The target is a fibronectin type-III domain-containing protein from Marinifilum.

Target sequence: MKNHWTIISKYMLLILMVCNFSSCDNDDTKELEVEIILNKVSYLEFYDSERYQFSWDVESEEHHDFKYSLLLGTTGDNLEVKAKNLEQKYYDVKELEVGTTYYWQVEVIHRGITKKSHISVYKVYDVNDNSLR

Starting nanobody, numbered sequentially along the chain: QVQLQESGGGLVQPGGSLRLSCAASGSDTPIDVMGWYRQPPGKQREWVATIDLDGTTSYADSVKGRFAISRDNAKNTVYLQMNDLKPEDTAVYYCNAIEYNDQSWGQGTQVTVSS

Predicted structure:
């Protein structure tokens, strides 16, 4: 069952990409019909490394093979692509500066059409700081 | 647990101004990050502005130059001065406080910008 959807998605994606390159005049009126839900950033410890997991959910009336981009920055008006073409609804960032406030956003992509979430805020805390206990 | 109480919402004509206030209680120390979000009719909640404990601010593009966030650490209170209000600023405005990766939200205050 999932293999049929993957095959159909590949063909539909190709058609959409050709349409976009042919200057189809649909980009000013189209938006994906999805709701993007940004989750709490998780601090994770694995073996010899620590990381921050940014994760999200997408609610849609139809099942689609979405792709995602994570945008991240230290100001809310200048976010940069941190990861792109993600198939899973999370991304682990290994290097964040303790004490810094980060702004992040997810872009959902389907058939060349995109939608951005709201911007969420995360401040990196020192988990060993006794003053926060 | 931090408790947040907003005030200052109301009805205003385009081009007008409002000042929102949000008092935090339930913390003996200043809140690390405070901010404002808004939810326009029929849309998802969106970020508006943030202010850190050291006074560093950040603004959404749609409000930059028109809104100013500030805080009074002694009162654990954050303010949002909203100038040159436009119909698209109509929303329920929510106060937000972040401590130790925990977020607290107020109940919201309605801002309506209409002729």
């Amino acid at each position: 069952m999932k293999n049929h959807w993957t095959i159909i998605s590949k063909y539909m994606l190709l058609i959409l990409m050709v349409c976009n390159f042919s200057s189809c005049d649909n980009d000013d009126t189209k938006e994906l019909e999805v709701e993007i839900i940004l989750n709490k950033v998780s601090y994770l410890e694995f073996y010899d490394s620590e990381r921050y997991q940014f994760s999200w959910d997408v609610e849609s009336e139809e099942h689609h093979d979405f792709k995602y981009s994570l945008l991240l920055g230290t100001t809310g008006d200048n976010l940069e692509v941190k990861a792109k073409n993600l198939e899973q609804k999370y991304y682990d960032v290994k290097e964040l500066e303790v004490g810094t406030t980060y702004y992040w956003q997810v872009e959902v992509i389907h058939r060349g059409i995109t939608k951005k979430s709201h911007i969420s805020v995360y401040k990196v805390y020192d988990v060993n700081d006794n003053s926060l206990r | 647990q931090v408790q947040l109480q907003e005030s200052g919402g109301g009805l205003v004509q385009p081009g007008g101004s409002l000042r929102l206030s949000c008092a935090a209680s339930g913390s003996d120390t200043p809140i690390d990050v405070m901010g404002w979000y808004r939810q326009p009719p029929g849309k998802q909640r969106e970020w508006v502005a943030t202010i850190d404990l050291d006074g560093t601010t950040s603004y959404a593009d749609s409000v930059k130059g028109r809104f100013a966030i500030s805080r009074d650490n002694a009162k654990n209170t954050v303010y949002l001065q909203m100038n040159d209000l436009k119909p698209e600023d109509t929303a329920v405005y929510y106060c937000n406080a972040i401590e130790y990766n925990d977020q607290s939200w107020g109940q919201g205050t309605q801002v309506t910008v209409s002729s």

All structures and binding outcomes here are computed, with no affinity measurements behind them.

## Step 1: D32L, D52N

The binder's Asp32 (CDR1) hydrogen-bonds to and rests on target Tyr125, while its Asp52 (CDR2) hydrogen-bonds to target Thr101. Before D32L with D52N goes on the order sheet, does it hurt binding?

Yes, predicted binding suffers badly. No reliable pose emerges, perhaps because leucine cannot replace Asp32's hydrogen bond. The starting design remains the template.

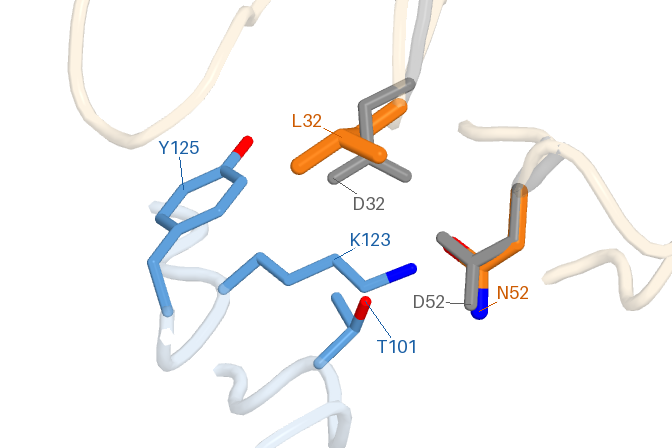
D32L and D52N on the earlier pose near Thr101, Lys123 and Tyr125, with old side chains gray, new ones orange and target residues blue. In every panel, a dashed line is a polar contact in that particular model; a bond that most other predictions lack is treated as absent in the text.

## Step 2: D32Y, D52T

What is the effect of D32Y with D52T, replacing the same partners of target Tyr125 and Thr101?

Strongly unfavourable in the prediction, again without a dependable pose. Both pairs remove two negative charges, though neither shows which matters.

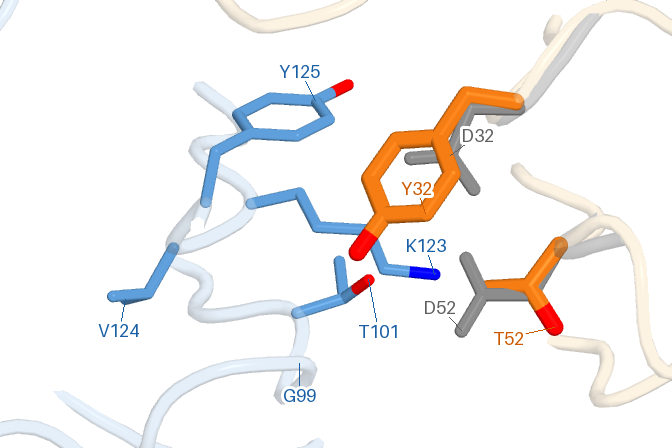
D32Y and D52T on the earlier pose near target Thr101, Lys123 and Tyr125.

## Step 3: V33I, Y59I

Val33 (CDR1) lies against target Lys123, and Tyr59 (CDR2) grazes target Gly76 and Asp77. Is V33I with Y59I an improvement or a regression?

A predicted improvement, and the new template. Ile33 still meets Lys123, possibly fitting its hydrocarbon stem better, while Ile59 only brushes Asp77. In CDR3, Tyr100 gains a hydrogen bond to the backbone of target Arg133, and Asn101 trades one at target Val41 for one at Lys123. Asp52's bond disappears, so it seems dispensable.

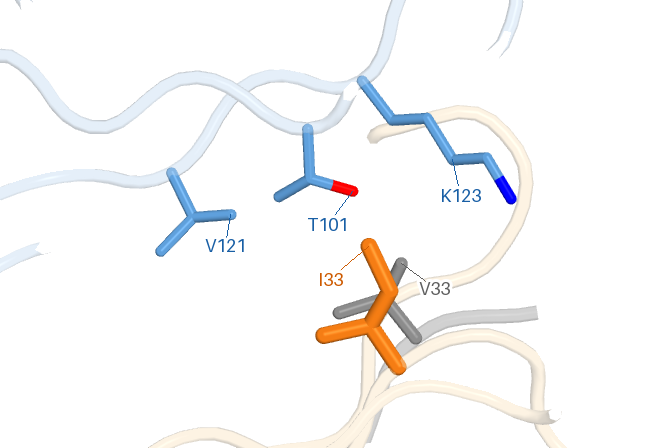
V33I beside target Thr101, Val121 and Lys123.

## Step 4: Y100D, N101D

Tyr100 lies against target Tyr125, Leu132 and Arg133. Asn101 touches target Tyr122 and Tyr125 and bonds to Lys123's backbone. What do Y100D and N101D do to affinity?

They lower predicted affinity sharply. Asp100 keeps a backbone bond to Tyr125 but rests only on Arg133, and Asp101 touches only target Lys40. Small charged groups probably suit this aromatic patch poorly.

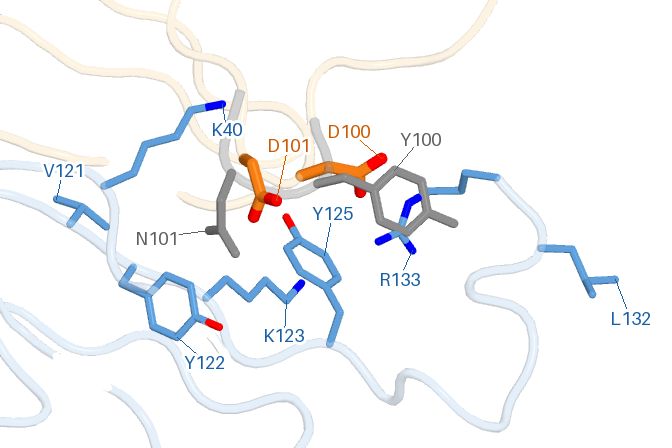
Y100D and N101D among target Lys40, Tyr122, Tyr125 and Arg133.

## Step 5: D32L, S58Y

Asp32 now also forms a salt bridge with target Lys123. Ser58 (CDR2) bonds to the backbone of target Gly76 and sits against target Tyr103. How does D32L with S58Y rate?

Very harmful, the prediction suggests, with no credible pose. Leucine cannot form the salt bridge, and tyrosine may crowd serine's site.

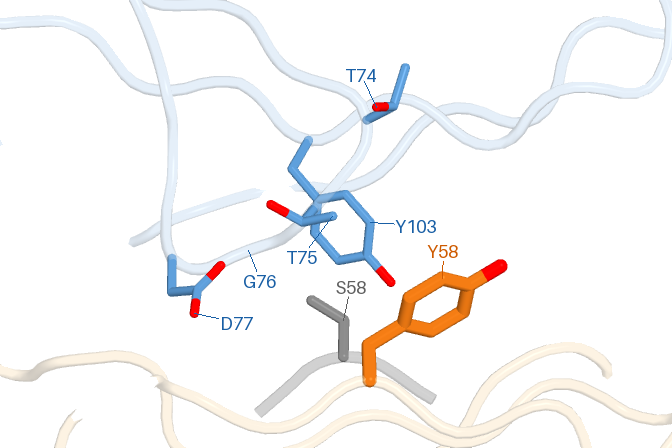
S58Y near target Gly76 and Tyr103.

## Step 6: L53K, S58L, Y100V

Leu53 (CDR2) has no lasting target contact, Ser58 bonds to target Gly76, and Tyr100 covers target Tyr125 and Leu132. Do L53K, S58L and Y100V compromise binding?

Yes, severely in the prediction. No trustworthy pose remains, plausibly because a hydroxyl and an aromatic ring vanish together.

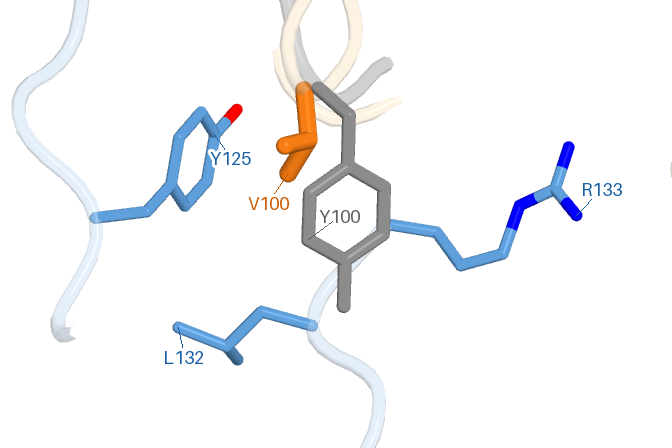
Y100V near target Tyr125, Leu132 and Arg133.

## Step 7: S58D, I98V

Ser58 contacts target Gly76 and Tyr103, and Ile98 (CDR3) leans on target Val121. Would ordering S58D with I98V cost any binding?

Yes, predicted binding suffers. Asp58 keeps the Gly76 bond, adds one to Tyr103 and reaches target Thr75, but Val98 scarcely meets Val121. Weaker hydrophobic contact and lost CDR3 bonds to target Lys123 and Arg133 may outweigh the gains.

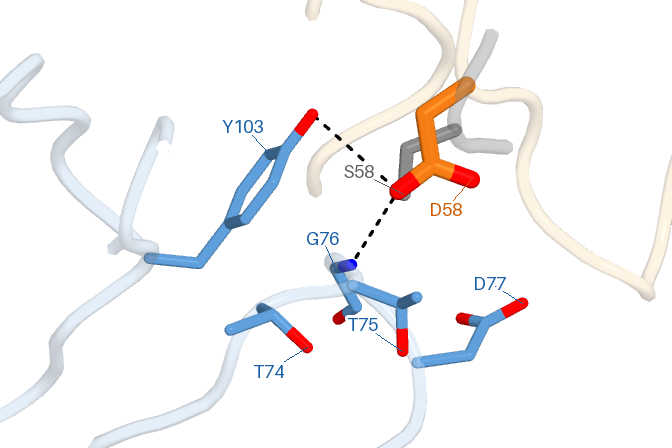
S58D beside target Thr75, Gly76 and Tyr103.

## Step 8: D54S, Y100F

Asp54 (CDR2) makes no regular target contact, while Tyr100 spans target Tyr125, Leu132 and Arg133. What is the effect of D54S with Y100F?

Favourable: predicted binding improves, and this becomes the template. Phe100 keeps the backbone bond and packing with Tyr125, suggesting that the hydroxyl is unnecessary. Ser54 stays clear of the target, and the contacts do not explain the gain.

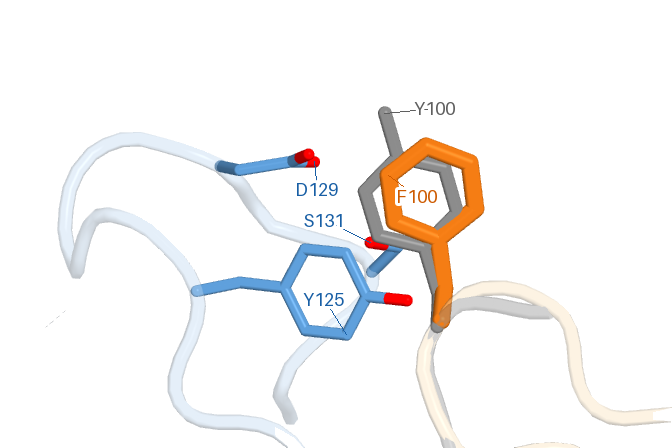
Y100F near target Tyr125, with the old binder laid onto the new pose.

## Step 9: S58N, I98L

Ser58 still meets target Gly76 and Tyr103, and Ile98 meets target Val121. Is S58N with I98L an advance or a regression?

A predicted regression. Asn58 bonds to both partners and touches target Thr75, while Leu98 retains Val121. The contacts offer no explanation, but extra hydrogen bonds evidently guarantee nothing.

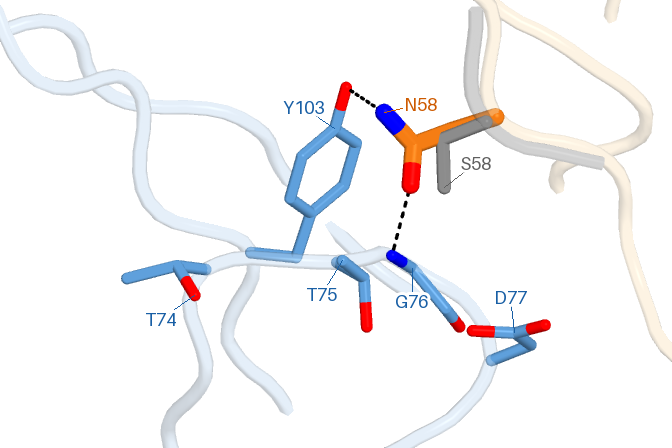
S58N beside target Thr75, Gly76 and Tyr103.

## Step 10: I33K, N101S

Ile33 rests on target Lys123, whose backbone bonds to Asn101. What happens to affinity with I33K and N101S?

Predicted affinity falls steeply, and the pose is uncertain. Lys33 may repel Lys123, and serine may be too short to replace asparagine.

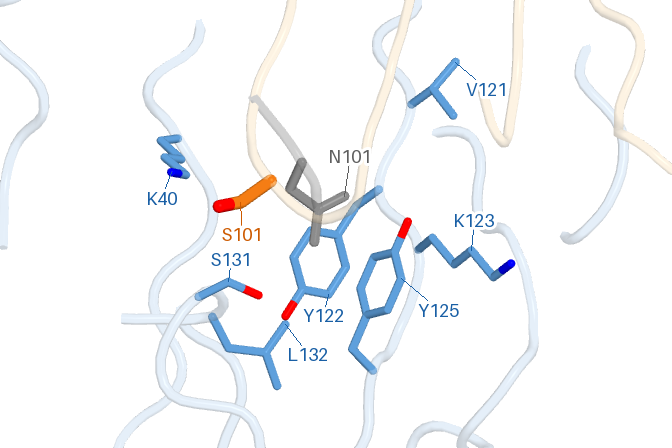
N101S on the earlier pose near target Tyr122, Lys123 and Tyr125.

## Step 11: T50N, S58Q, I59H

In CDR2, Thr50 and Ser58 both touch target Tyr103, and Ile59 skims target Asp77. How do T50N, S58Q and I59H rate?

Very harmful, as modelled. Gln58 keeps serine's contacts and His59 stays peripheral, but Asn50 hardly reaches Tyr103. Framework Gln44 also loses its bond to the backbone of target Lys116. Looser packing around Tyr103 may contribute.

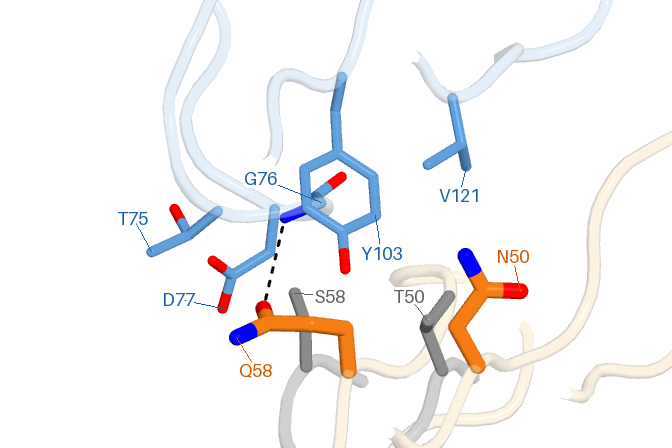
S58Q and T50N around target Gly76, Tyr103 and Val121.

## Step 12: F100Y, N101P, D102Y

Phe100 and Asn101 engage target Tyr122, Lys123 and Tyr125, while neighbouring Asp102 forms a salt bridge with target Lys40. Do F100Y, N101P and D102Y compromise binding?

Yes, the predicted loss is large, and the pose moves. Tyr100 lacks the backbone bond to Tyr125, Pro101 only grazes Lys40, and Tyr102 finds no stable partner. Since earlier templates carry Tyr100, the rigid proline and missing charge are likelier causes.

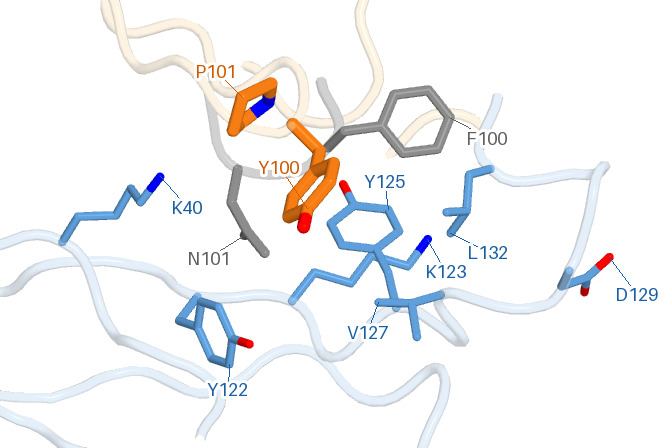
F100Y and N101P near target Lys40, Tyr122 and Tyr125.

## Step 13: D32Q, S58Y

Asp32 holds target Lys123 and Tyr125, and Ser58 bonds to target Gly76. Before ordering D32Q with S58Y, should we expect binding to suffer?

Yes, greatly: no convincing pose is predicted. Glutamine can hydrogen-bond but lacks the charge for Lys123, and bulky Tyr58 is again a suspect.

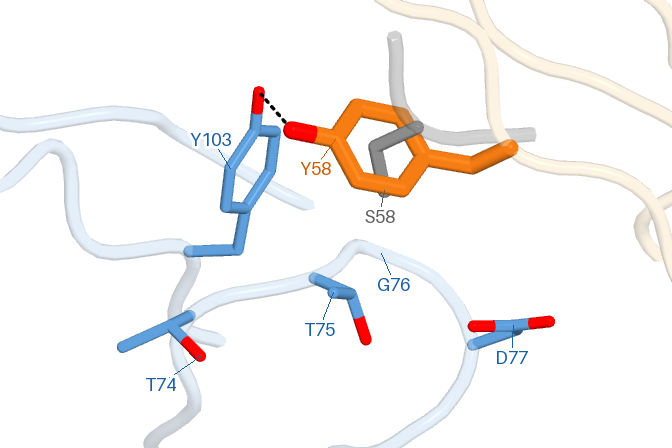
S58Y near target Thr75, Gly76 and Tyr103.

## Step 14: D32G, I33G, I59T

Asp32 and Ile33 both touch target Lys123, while Ile59 brushes target Asp77. What is the effect of D32G, I33G and I59T?

Strongly unfavourable for predicted binding. None of the new residues keeps a contact, and the binder shifts, losing framework bonds from Tyr37 and Gln44 to target Ile119 and Lys116. The glycines probably remove a CDR1 anchor.

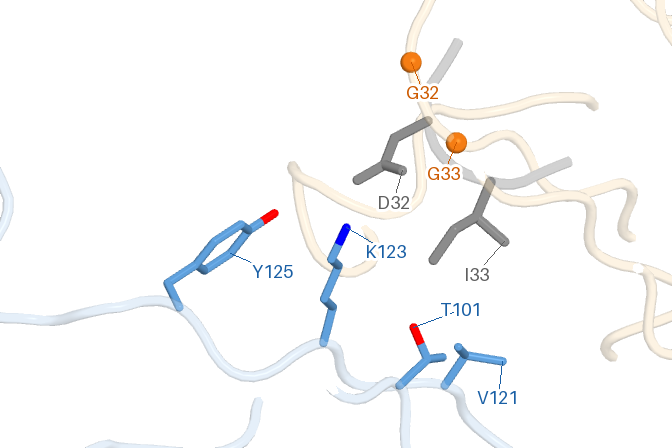
D32G and I33G near target Lys123 and Tyr125.

## Step 15: I33V, I59Y, Q103H

Ile33 touches target Lys123, Ile59 skims target Asp77, and Gln103 (CDR3) grazes target Ser120 and Val121. Is the I33V, I59Y, Q103H variant better or worse than the template?

Worse, by prediction. Val33 and Tyr59 keep similar contacts, and His103 touches Val121 and bonds to its backbone. Undoing step 3's changes may cost more than that bond supplies.

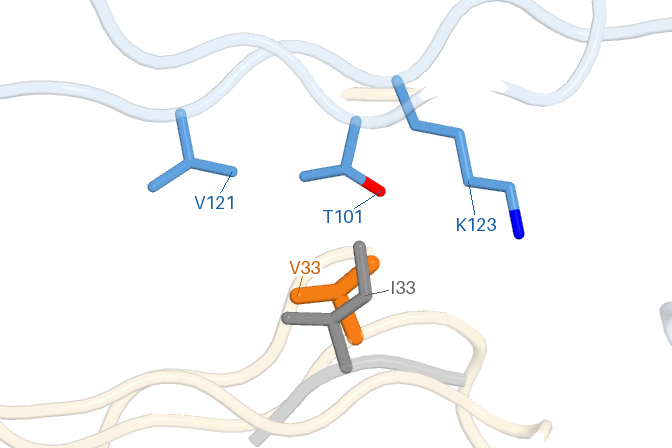
I33V beside target Thr101, Val121 and Lys123.

## Step 16: T29F, L53K, Q103H

Thr29 (CDR1) and Leu53 have no persistent target contacts, and Gln103 only skims target Ser120 and Val121. What do T29F, L53K and Q103H do to affinity?

They raise predicted affinity, giving a new template. His103 again bonds to Val121's backbone, this time with both isoleucines retained. Phe29 and Lys53 stay off the target, so the bond is a plausible cause, though it is not isolated.

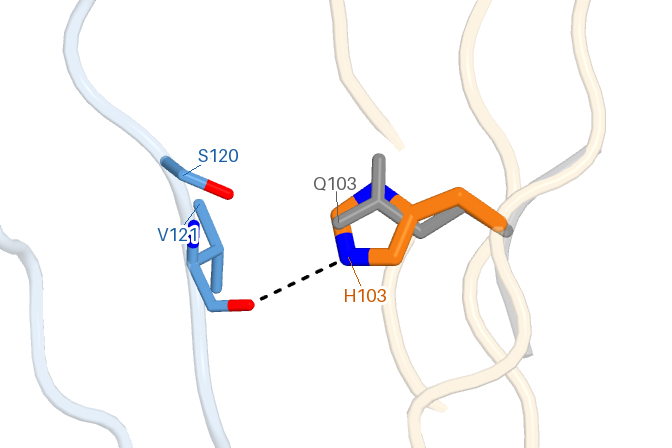
Q103H beside target Ser120 and Val121.

## Step 17: T50R, S58T, F100V

Thr50 and Ser58 lie against target Tyr103, and Phe100 against target Tyr125 and Leu132. How do T50R, S58T and F100V rate?

Very harmful in the prediction, with no reliable pose. Arginine may overfill the space by Tyr103, and valine offers far less surface than phenylalanine.

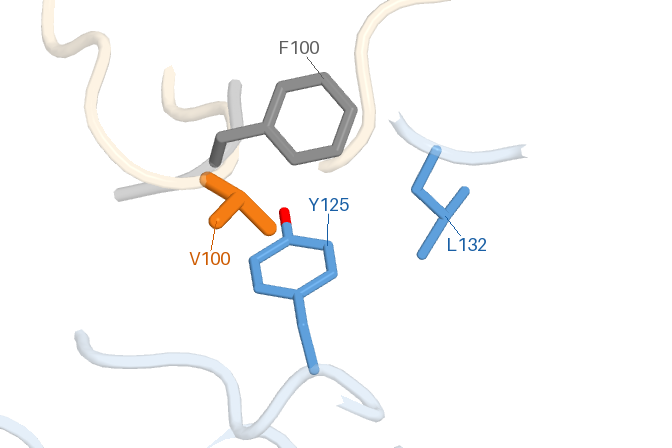
F100V on the earlier pose near target Tyr125 and Leu132.

## Step 18: N101T, D102S

Asn101 contacts target Tyr122 and Lys123, and Asp102 pairs with target Lys40. Do N101T and D102S compromise binding?

Yes, predicted binding drops heavily. Both new residues lose touch with the target, the pose shifts, and Tyr37, Gln44 and His103 lose their bonds to the target's backbone. The original pair probably helps position the whole binder.

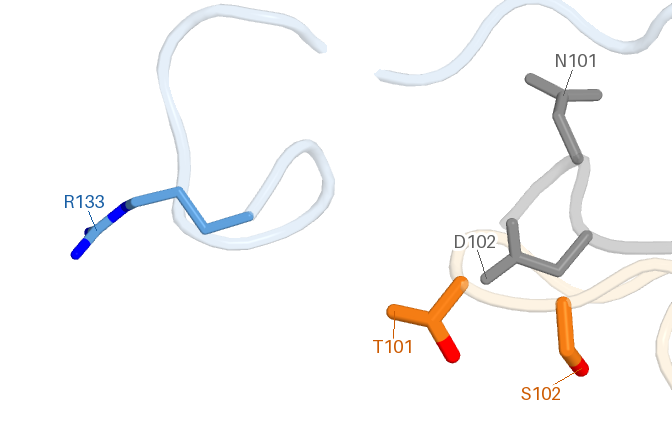
N101T and D102S with target Arg133, the old binder laid onto the new pose.

## What the target wants

The best design comes from step 16. It carries T29F, V33I, L53K, D54S, Y59I, Y100F and Q103H, and is predicted to bind far better than the start, with a confidently modelled interface.

Final sequence: QVQLQESGGGLVQPGGSLRLSCAASGSDFPIDIMGWYRQPPGKQREWVATIDKSGTTSIADSVKGRFAISRDNAKNTVYLQMNDLKPEDTAVYYCNAIEFNDHSWGQGTQVTVSS

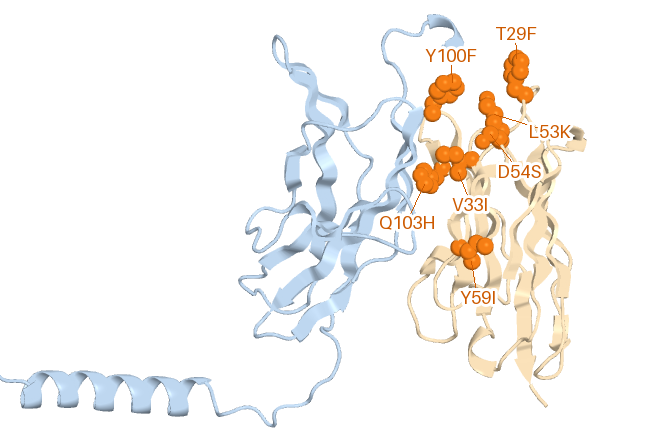
The final complex, with the target pale blue, the binder pale orange and changed side chains as orange spheres.

Because changes always come in groups, individual preferences are inferences. The predictions favour acidic Asp32 and Asp102 opposite target Lys123 and Lys40. They favour hydrophobic Ile33 against Lys123, Ile98 against target Val121, and an aromatic ring at binder position 100 against target Tyr125 and Leu132. Polar Asn101 and His103 supply hydrogen bonds to the target's backbone.

Around target Tyr103, compact Thr50 and Ser58 are preferred, alongside framework Trp47. Framework Tyr37 and Gln44 add bonds to the target's backbone, and Lys64 pairs with target Asp77, though these framework positions are never varied.

The predictions argue against neutralising Asp32 or Asp102, putting lysine or glycine at position 33, removing the ring at 100, replacing Asn101, or enlarging Ser58, even when a larger side chain adds contacts.